Mutating a nanobody against an Acidobacteriota PIN domain protein

The target is a PIN domain-containing protein from Acidobacteriota, possibly one domain of it: MRTLAFWDTSALVPLCVRQGATPRAIALHKIHDAAVWWAAPVEIASALARLVRMKQLDSSDWSKARKLAKRLADSWSVIQPSNALRAKATQLVERYDLRAADSFQLAAALEWCEDAPQGRVFLTTDRKLREAALLSGFDAKPL

The starting nanobody, numbered sequentially rather than by an antibody scheme: EVQLVESGGGLVQAGGSLRLSCVASGIDDFSFATAWYRQPPGNERDWVATIRFDIPSYADSVKGRFTVSRDNAKNTLYLQMNSLEPEDTATYYCWDMVDDIWGQGTLVTVSS

Computed backbone of the complex, before any changes:
């Protein structure tokens, strides 16, 4: 039985591009469907474009990664923006000293679980965001 | 212009083995995200195995018995099926996840 987990964008990118986290991300993707923040497609596109600019991804693999990301997105549960979510993100920026993008990820996860994070899985490769998710009560598994 | 063609299906007795092949054409490189699915008679298509970036994943029902692999030089995806059981009877499809292309399938029948 597959369960939903919240996937920060940094946990989604290894599913589309071979990175150090890819084996662990694939293993988790077998057992966890993805709840994602509304902006995740834009954040993935930005991450892929950056890899191309840094010459860590050639144009052929970029095209394949984009297509794979779109294929994976067919199964995502997308958390929509709201004024309540934005207010949560503002508090989280200050509470955990997060970048704005990371605070939206955690706020979306809190909205997804209706502020009941115990037993709910949160996935990220970012250490600071993972620590904030743990402090918020999520089961924040390492990648 | 990409085509996937499965082969290697057939009739086999329980406990036997088969190796399925899926040959891709119209691609310079075989996709780095490909999968095997199966459709038992009168049922929905079920996931069997996926290989992404040379990392395999398996459905619990086939783990330990089936092995997915890829030969990039031949643009071919393989499914080695061992210890076959009657419930493995199905049409087996390969899927290129990147280009969203399915093969036409190869029938596997496992008799008791």
């Amino acid at each position: 039985m597959r369960t939903l987990a919240f996937w920060d964008t940094s946990a989604l990118v290894p599913l589309c591009v071979r990175q150090g986290a890819t084996p662990r991300a694939i293993a988790l993707h077998k057992i966890h469907d993805a709840a994602v923040w509304w902006a995740a497609p834009v954040e993935i596109a930005s991450a892929l474009a950056r890899l191309v600019r840094m010459k860590q991804l050639d144009s052929s693999d970029w095209s394949k990664a984009r297509k794979l990301a779109k294929r994976l997105a067919d199964s995502w549960s997308v958390i929509q923006p709201s004024n309540a979510l934005r207010a949560k993100a503002t508090q989280l920026v200050e509470r955990y000293d997060l970048r704005a993008a990371d605070s939206f990820q955690l706020a979306a996860a809190l909205e997804w679980c209706e502020d009941a994070p115990q037993g709910r899985v949160f996935l990220t490769t970012d250490r600071k965001l993972r620590e904030a998710a743990l402090l918020s009560g999520f089961d924040a598994k390492p990648l | 212009e990409v085509q996937l063609v499965e082969s290697g299906g057939g009739l086999v007795q329980a406990g036997g083995s088969l190796r399925l092949s899926c040959v891709a054409s119209g691609i310079d490189d075989f996709s780095f995200a490909t999968a095997w699915y199966r459709q038992p008679p009168g049922n929905e298509r079920d996931w069997v195995a996926t290989i992404r970036f040379d990392i395999p994943s398996y459905a619990d029902s086939v783990k330990g018995r089936f092995t997915v692999s890829r030969d990039n030089a031949k643009n071919t995806l393989y499914l080695q099926m061992n210890s076959l059981e009657p419930e493995d009877t199905a049409t087996y499809y390969c899927w290129d996840m990147v280009d969203d292309i399915w093969g036409q399938g190869t029938l596997v029948t496992v008799s008791s």

Every structure and outcome here is a computed prediction, and nothing has been measured.

We begin with Phe32→Trp + Arg52→Trp in the binder. Phe32, in CDR1, lies against the target's Lys64 and Leu68, while Arg52, in CDR2, touches target Ile26 and hydrogen-bonds to His29. The pair is predicted to be beneficial and becomes the baseline. Trp32 extends to target Asp61. Trp52 meets target Leu15, Ile26, His29 and Leu72, and hydrogen-bonds to the Leu15 backbone. Nearby, binder Asp54 gains a salt bridge to target Arg18, though two polar links to target Lys30 go. Tryptophan, a broad ring system with one hydrogen-bond donor, plausibly suits this largely nonpolar patch, but the two mutations share the credit.

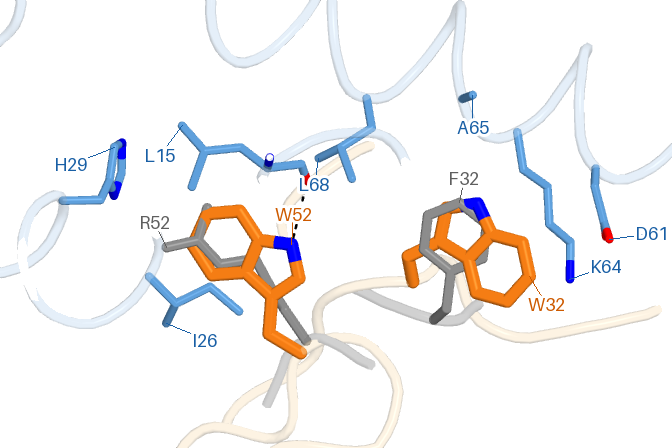
Arg52→Trp and Phe32→Trp near target Leu15, Ile26, His29, Asp61, Lys64 and Leu68, with old side chains gray, new ones orange and target residues blue. Only one of the repeated predictions is pictured each time, with dashes for its possible hydrogen bonds; the discussion ignores those that don't recur across predictions.

Trial 2 moves to CDR3 with Val98→Leu + Asp100→Glu. Val98 rests on the target's Lys67 and Leu68, and Asp100 forms a salt bridge with its Arg71. The prediction is strongly deleterious, so the baseline stands. Leu98 keeps Lys67 but loses Leu68. Glu100 holds the salt bridge, yet comes close to target Asp74. Lost nonpolar contact and repulsion between two acids could both contribute.

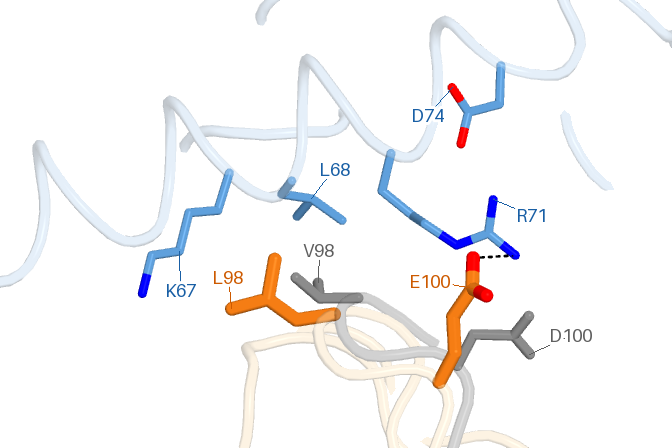
Val98→Leu and Asp100→Glu beside target Lys67, Leu68, Arg71 and Asp74.

Trial 3 lengthens two acids, Asp29→Glu + Asp54→Glu. Asp29, in CDR1, only grazes target Lys64, and Asp54, in CDR2, pairs with target Arg18. This is predicted to be deleterious, and we keep neither. Glu29 gains a salt bridge to Lys64, but Glu54 finds no lasting partner. Binder Trp32, Phe53 and Ile55 each lose a nonpolar contact, although Phe53 picks up others. The new charge pair apparently fails to pay for that rearrangement.

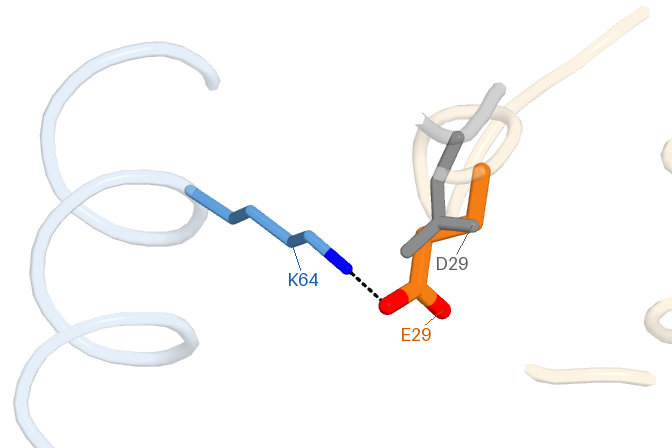
Asp29→Glu beside target Lys64.

Next comes Trp52→Ala + Asp54→Trp + Asp99→Trp. Trp52 sits among target Leu15, Ile26, His29 and Leu72, Asp54 pairs with target Arg18, and Asp99, in CDR3, brushes target Lys67. The predicted effect is strongly deleterious. The nanobody adopts a different pose, in which Ala52 hardly reaches target Arg71, Trp54 has no stable contact, and Trp99 lands on target Arg18, Pro23 and Ile26. Removing the rings at 52 may have released an anchor that tryptophans elsewhere cannot replace.

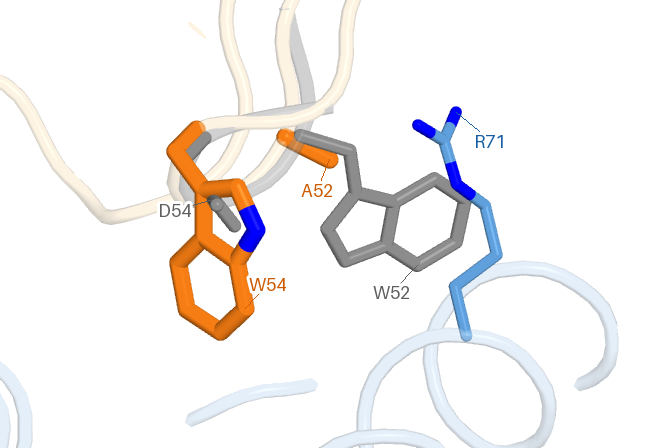
Trp52→Ala and Asp54→Trp with target Arg71, the earlier binder superimposed on the variant's pose.

Trial 5 is Trp32→Phe + Phe53→Thr. Trp32 covers target Asp61, Lys64 and Leu68, while Phe53, in CDR2, spans target Leu15, Cys16, Val17, Arg18 and Thr22. Together they are predicted to be highly deleterious. Phe32 trades Leu68 for target Ala65, Thr53 retains only Val17 and Arg18, and the salt bridge from binder Asp54 disappears. Threonine is probably too small to cover the surface that the phenyl ring did, though the smaller ring at 32 may also cost something.

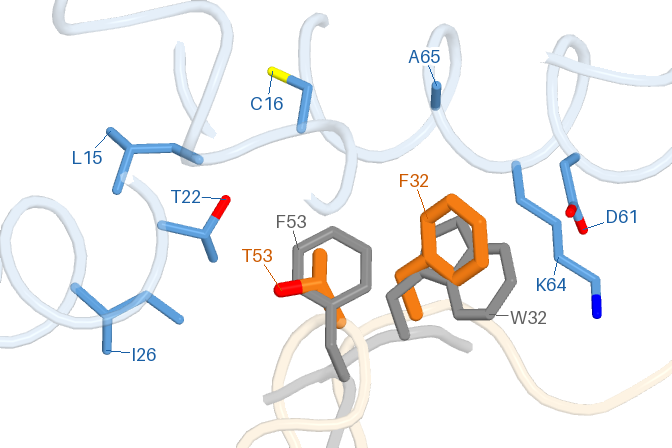
Phe53→Thr and Trp32→Phe near target Leu15, Cys16, Thr22, Ile26, Asp61, Lys64 and Ala65.

Trial 6 stays within CDR2: Phe53→Gly + Ile55→Leu + Ser57→Ala. Phe53 lies along the target from Leu15 to Arg18 and on Thr22, Ile55 contacts target Thr22, Pro23 and Ile26, and Ser57 skims target Lys30. The set is predicted to be severely deleterious. The complex cannot be modelled with confidence, so we have no new contacts to read. Glycine removes the ring and loosens the loop, which makes it the natural suspect among the three.

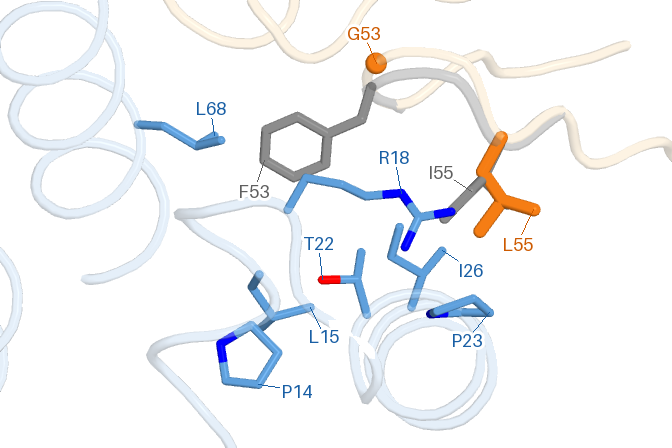
Phe53→Gly and Ile55→Leu, superimposed on the earlier pose, near target Leu15, Arg18, Thr22, Pro23 and Ile26.

Now consider Asp28→Thr + Asp54→Ser. Asp28, in CDR1, has no consistent contact with the target, and Asp54 makes the salt bridge to target Arg18. The pair is predicted to be beneficial, and both mutations enter the baseline. Thr28 just brushes target Lys64, and Ser54 has no steady partner. The gains lie elsewhere: binder Ile27 makes a backbone hydrogen bond with Lys64, and binder Ala33 and Phe53 reach target Leu68, although Phe53 leaves Leu15. The loops may simply settle better, and the Arg18 salt bridge appears dispensable.

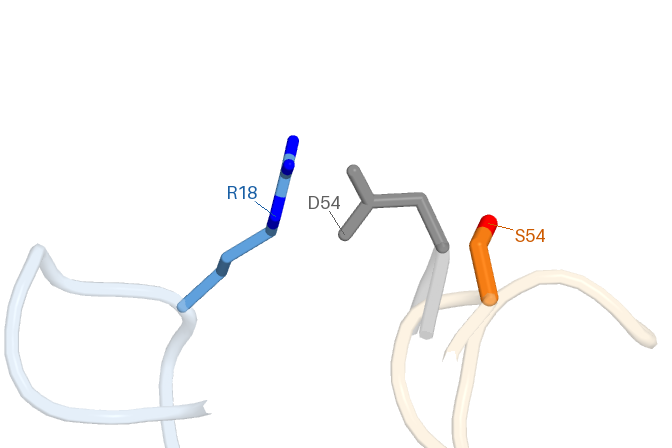
Asp54→Ser beside target Arg18.

Trial 8 enlarges two side chains, Ala33→Phe + Phe53→Trp. Ala33, in CDR1, touches target Leu68, as does Phe53, which also contacts target Cys16, Val17, Arg18 and Thr22. The outcome is predicted to be strongly deleterious, and the baseline is unchanged. No reliable pose emerges. Since both positions border the same leucine, crowding is a reasonable guess.

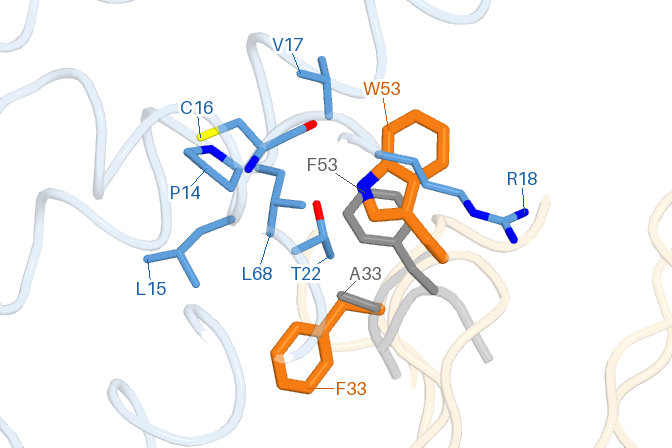
Phe53→Trp and Ala33→Phe near target Leu15, Cys16, Val17, Arg18, Thr22 and Leu68.

Trial 9 combines Ala33→Val + Ser54→Asp + Ser57→Asp. Ala33 sits on target Leu68, and neither CDR2 serine holds a steady contact. This combination is predicted to be beneficial and becomes the baseline, with Thr28 retained and Asp54 restored. Val33 stays on Leu68, while Asp54 and Asp57 form salt bridges with target Arg18 and Lys30. Binder Phe53 returns from Leu68 to target Leu15, and the Ile27 hydrogen bond is lost. Modest nonpolar growth and two acids facing basic residues make chemical sense, though we cannot separate their effects.

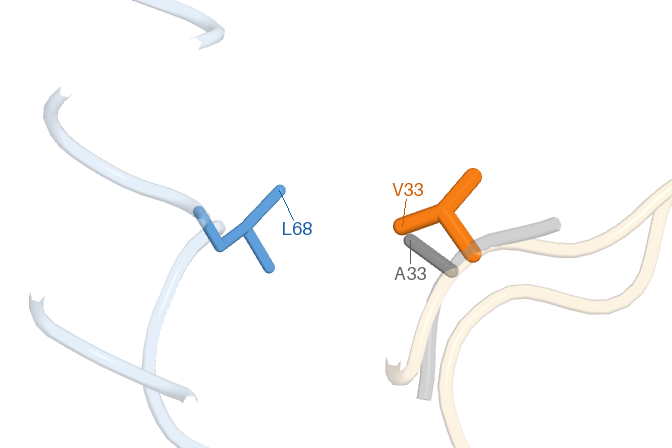
Ala33→Val beside target Leu68.

Back in CDR3, we have Val98→Ile + Asp99→Trp. Val98 contacts target Lys67 and Leu68, and Asp99 now forms a salt bridge with Lys67. These are predicted to be strongly deleterious. Ile98 keeps both partners and adds target Lys64, whereas Trp99 scarcely meets Lys67. Losing that charge pair might matter, but binder Asp29 and Asp100 gain salt bridges of their own, so the contacts do not explain a drop this large.

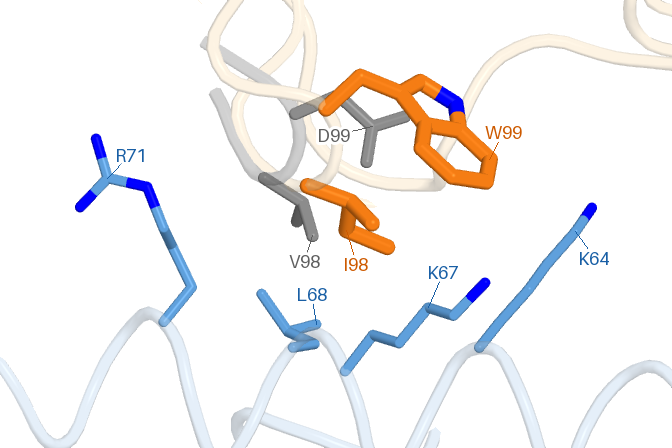
Val98→Ile and Asp99→Trp near target Lys64, Lys67, Leu68 and Arg71.

Trial 11 introduces two arginines, Asp54→Arg + Val98→Arg. Asp54 pairs with target Arg18, and Val98 lies on target Lys67 and Leu68. Here the prediction is severely deleterious. There is no trustworthy pose to inspect, but both new positive charges replace residues that faced basic side chains. Repulsion is a likely cause, perhaps compounded by arginine's bulk.

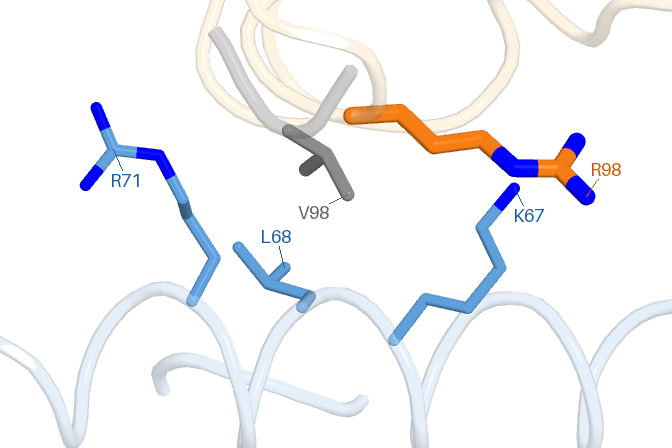
Val98→Arg, superimposed on the earlier pose, near target Lys67, Leu68 and Arg71.

Trial 12 is Val33→Ile + Phe53→Trp. Val33 touches target Leu68, and Phe53 covers target Leu15 through Arg18 along with Thr22. The pair is predicted to be highly deleterious. Ile33 still meets Leu68, but Trp53 loses Leu15 and Thr22, and binder Trp32 slips off target Asp61. The larger ring touches fewer residues, which suggests a poor fit in shape and agrees with trial 8, though each time position 33 also grows.

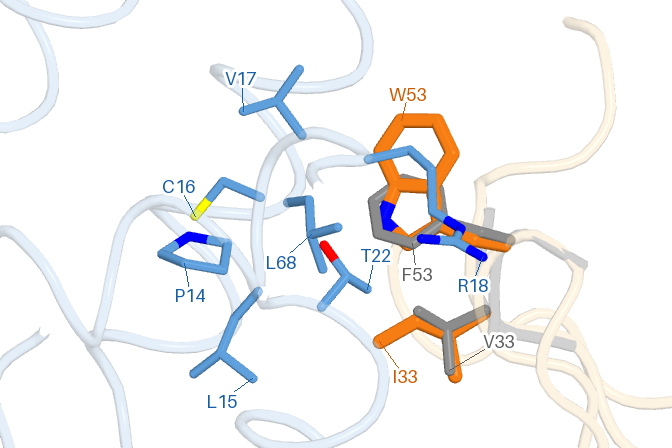
Phe53→Trp and Val33→Ile near target Leu15, Cys16, Val17, Arg18, Thr22 and Leu68.

Next is Phe30→Leu + Phe53→Leu + Asp57→Ser. Phe30, in CDR1, has a backbone hydrogen bond with target Lys64, Phe53 occupies its patch around target Leu15 and Arg18, and Asp57 pairs with target Lys30. The three are predicted to be deleterious and are set aside. Leu53 preserves the ring's partners and adds a backbone hydrogen bond with Arg18. However, Leu30 and Ser57 only graze their partners, and the Asp54 salt bridge goes too. Leucine seems a passable substitute at 53, and the cost may lie in the lost polar links.

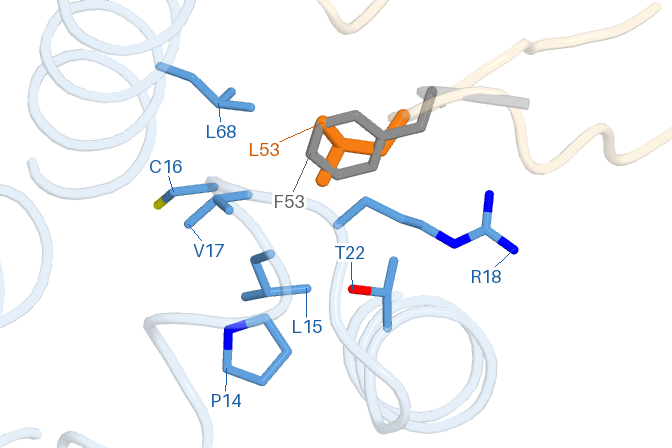
Phe53→Leu near target Leu15, Cys16, Val17, Arg18 and Thr22.

Trial 14 relocates an acid within CDR3, Met97→Asp + Asp99→Tyr. Met97 has a backbone hydrogen bond with target Arg71, and Asp99 has its salt bridge to target Lys67. The exchange is predicted to be neutral, so the baseline stays. Asp97 keeps the hydrogen bond and adds a salt bridge to Arg71, while Tyr99 lies against Lys67. One charge pair may simply compensate for the other, and Asp99 does not appear essential.

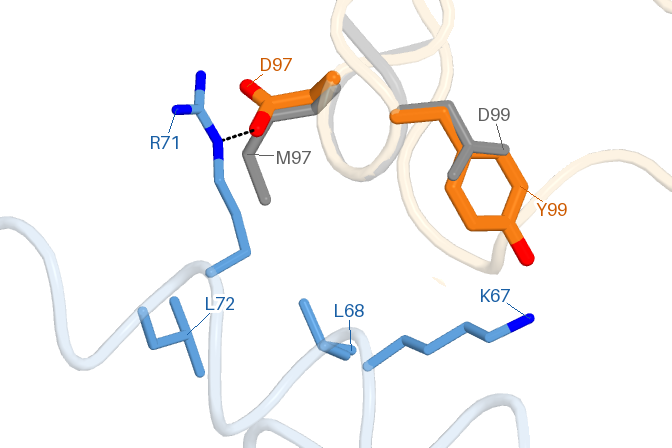
Met97→Asp and Asp99→Tyr near target Lys67, Leu68, Arg71 and Leu72.

Trial 15 changes two CDR2 neighbors, Phe53→Gln + Asp54→Pro. Phe53 contacts target Leu15 through Arg18 and Thr22, and Asp54 pairs with Arg18. The predicted result is strongly deleterious, with the nanobody's placement too uncertain to interpret. Glutamine would bring a polar amide to a site that held a nonpolar ring, and proline restricts the backbone. Either could disrupt this loop's fit.

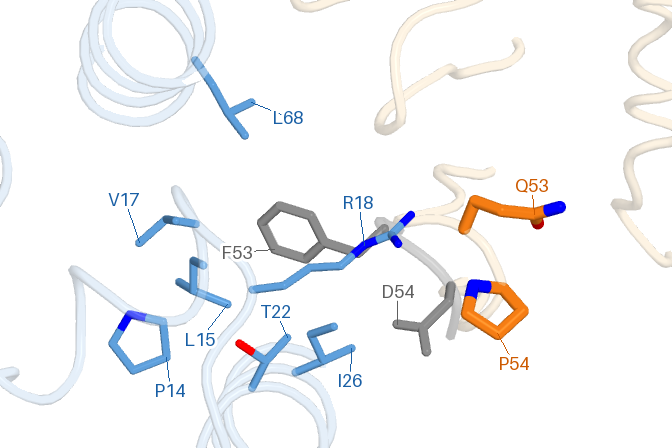
Phe53→Gln and Asp54→Pro near target Leu15, Val17, Arg18, Thr22 and Ile26.

Now take Phe30→Tyr + Val98→Ile. Phe30 makes its backbone hydrogen bond with target Lys64, and Val98 rests on target Lys67 and Leu68. Though chemically small, these mutations are predicted to be highly deleterious. Tyr30 loses the hydrogen bond, Ile98 keeps both contacts, and binder Asp100 gains a salt bridge to target Arg71. That hardly accounts for the size of the effect. Ile98 also appears in trial 10, so there may be little room beyond valine.

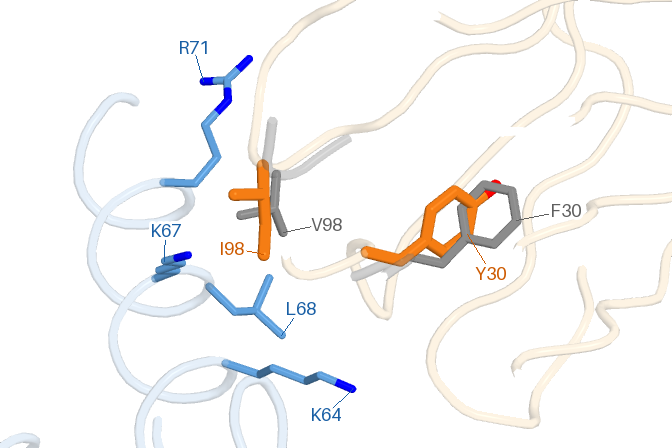
Val98→Ile and Phe30→Tyr near target Lys64, Lys67, Leu68 and Arg71.

Trial 17 is Trp52→Arg + Phe53→Leu. Trp52 hydrogen-bonds to the backbone of target Leu15 and contacts that residue, Ile26, His29 and Leu72, while Phe53 covers the adjoining stretch. The pair is predicted to be strongly deleterious. Arg52 returns to its original contacts with Ile26 and His29, giving up both leucines, while Leu53 remains broadly engaged. Because Leu53 comes with a milder loss in trial 13, the missing tryptophan is the likelier cause.

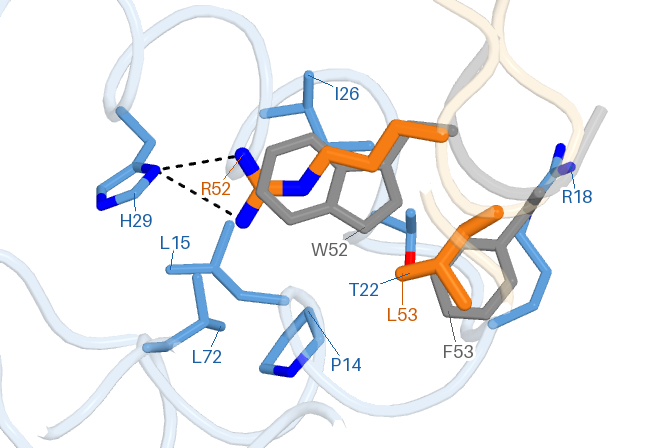
Phe53→Leu and Trp52→Arg near target Leu15, Arg18, Thr22, Ile26, His29 and Leu72.

Trial 18 alters an acid in each loop: Asp29→Glu + Asp57→Arg + Asp99→Thr. Asp29 brushes target Lys64, while Asp57 and Asp99 pair with target Lys30 and Lys67. The set is predicted to be severely deleterious and is dropped. The pose shifts, none of the new residues holds a steady contact, and binder Ile55 loses target Ile26. Removing two salt bridges while introducing a positive charge near Lys30 probably unsettles the fit.

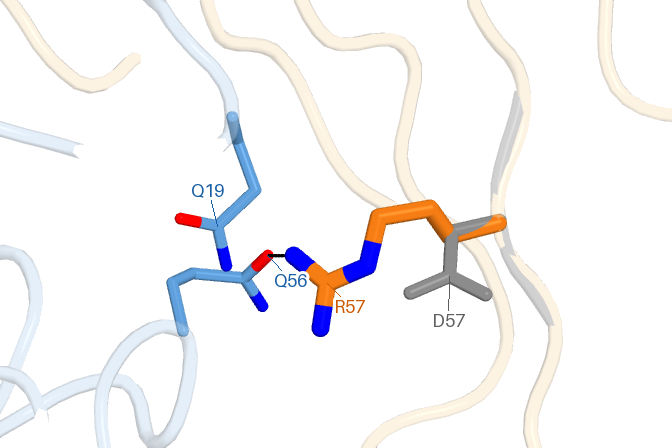
Asp57→Arg with target Gln19 and Gln56, the earlier binder superimposed on the variant's pose.

The best design is therefore the baseline from trial 9, which carries Asp28→Thr + Phe32→Trp + Ala33→Val + Arg52→Trp + Ser57→Asp. It is predicted to be a large improvement on the start, with a confidently modelled interface.

Its sequence is: EVQLVESGGGLVQAGGSLRLSCVASGITDFSWVTAWYRQPPGNERDWVATIWFDIPDYADSVKGRFTVSRDNAKNTLYLQMNSLEPEDTATYYCWDMVDDIWGQGTLVTVSS

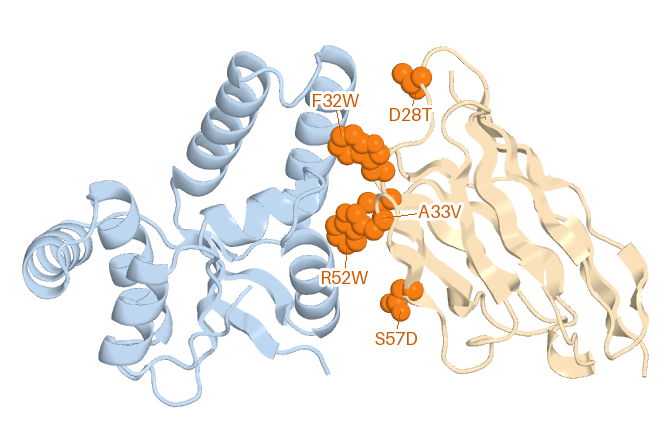
The whole final complex, with the target pale blue, the binder pale orange and the side chains that differ from the start as orange spheres.

So what does this target want from a binder? Bearing in mind that no mutation is tested alone, the predictions favor a closely fitted nonpolar center. In CDR2, that means tryptophan at 52, covering target Leu15, Ile26, His29 and Leu72 while hydrogen-bonding to the backbone. It means phenylalanine at 53 along target Leu15 to Arg18, with Ile55 beside it on target Thr22, Pro23 and Ile26. Around target Leu68, the preference is for tryptophan at 32 and compact valines at 33 and 98, with Phe30 retained near target Lys64.

At the edges, the predictions favor aspartates at 54, 57 and 99, facing target Arg18, Lys30 and Lys67, although those at 54 and 99 can be traded away in some combinations. They disfavor arginine opposite these basic residues, any of the tested replacements for Trp52, a tiny, polar or oversized side chain at 53, and extra bulk at 98. An added salt bridge does not by itself ensure a predicted gain, so charge is best adjusted with the nonpolar center left intact.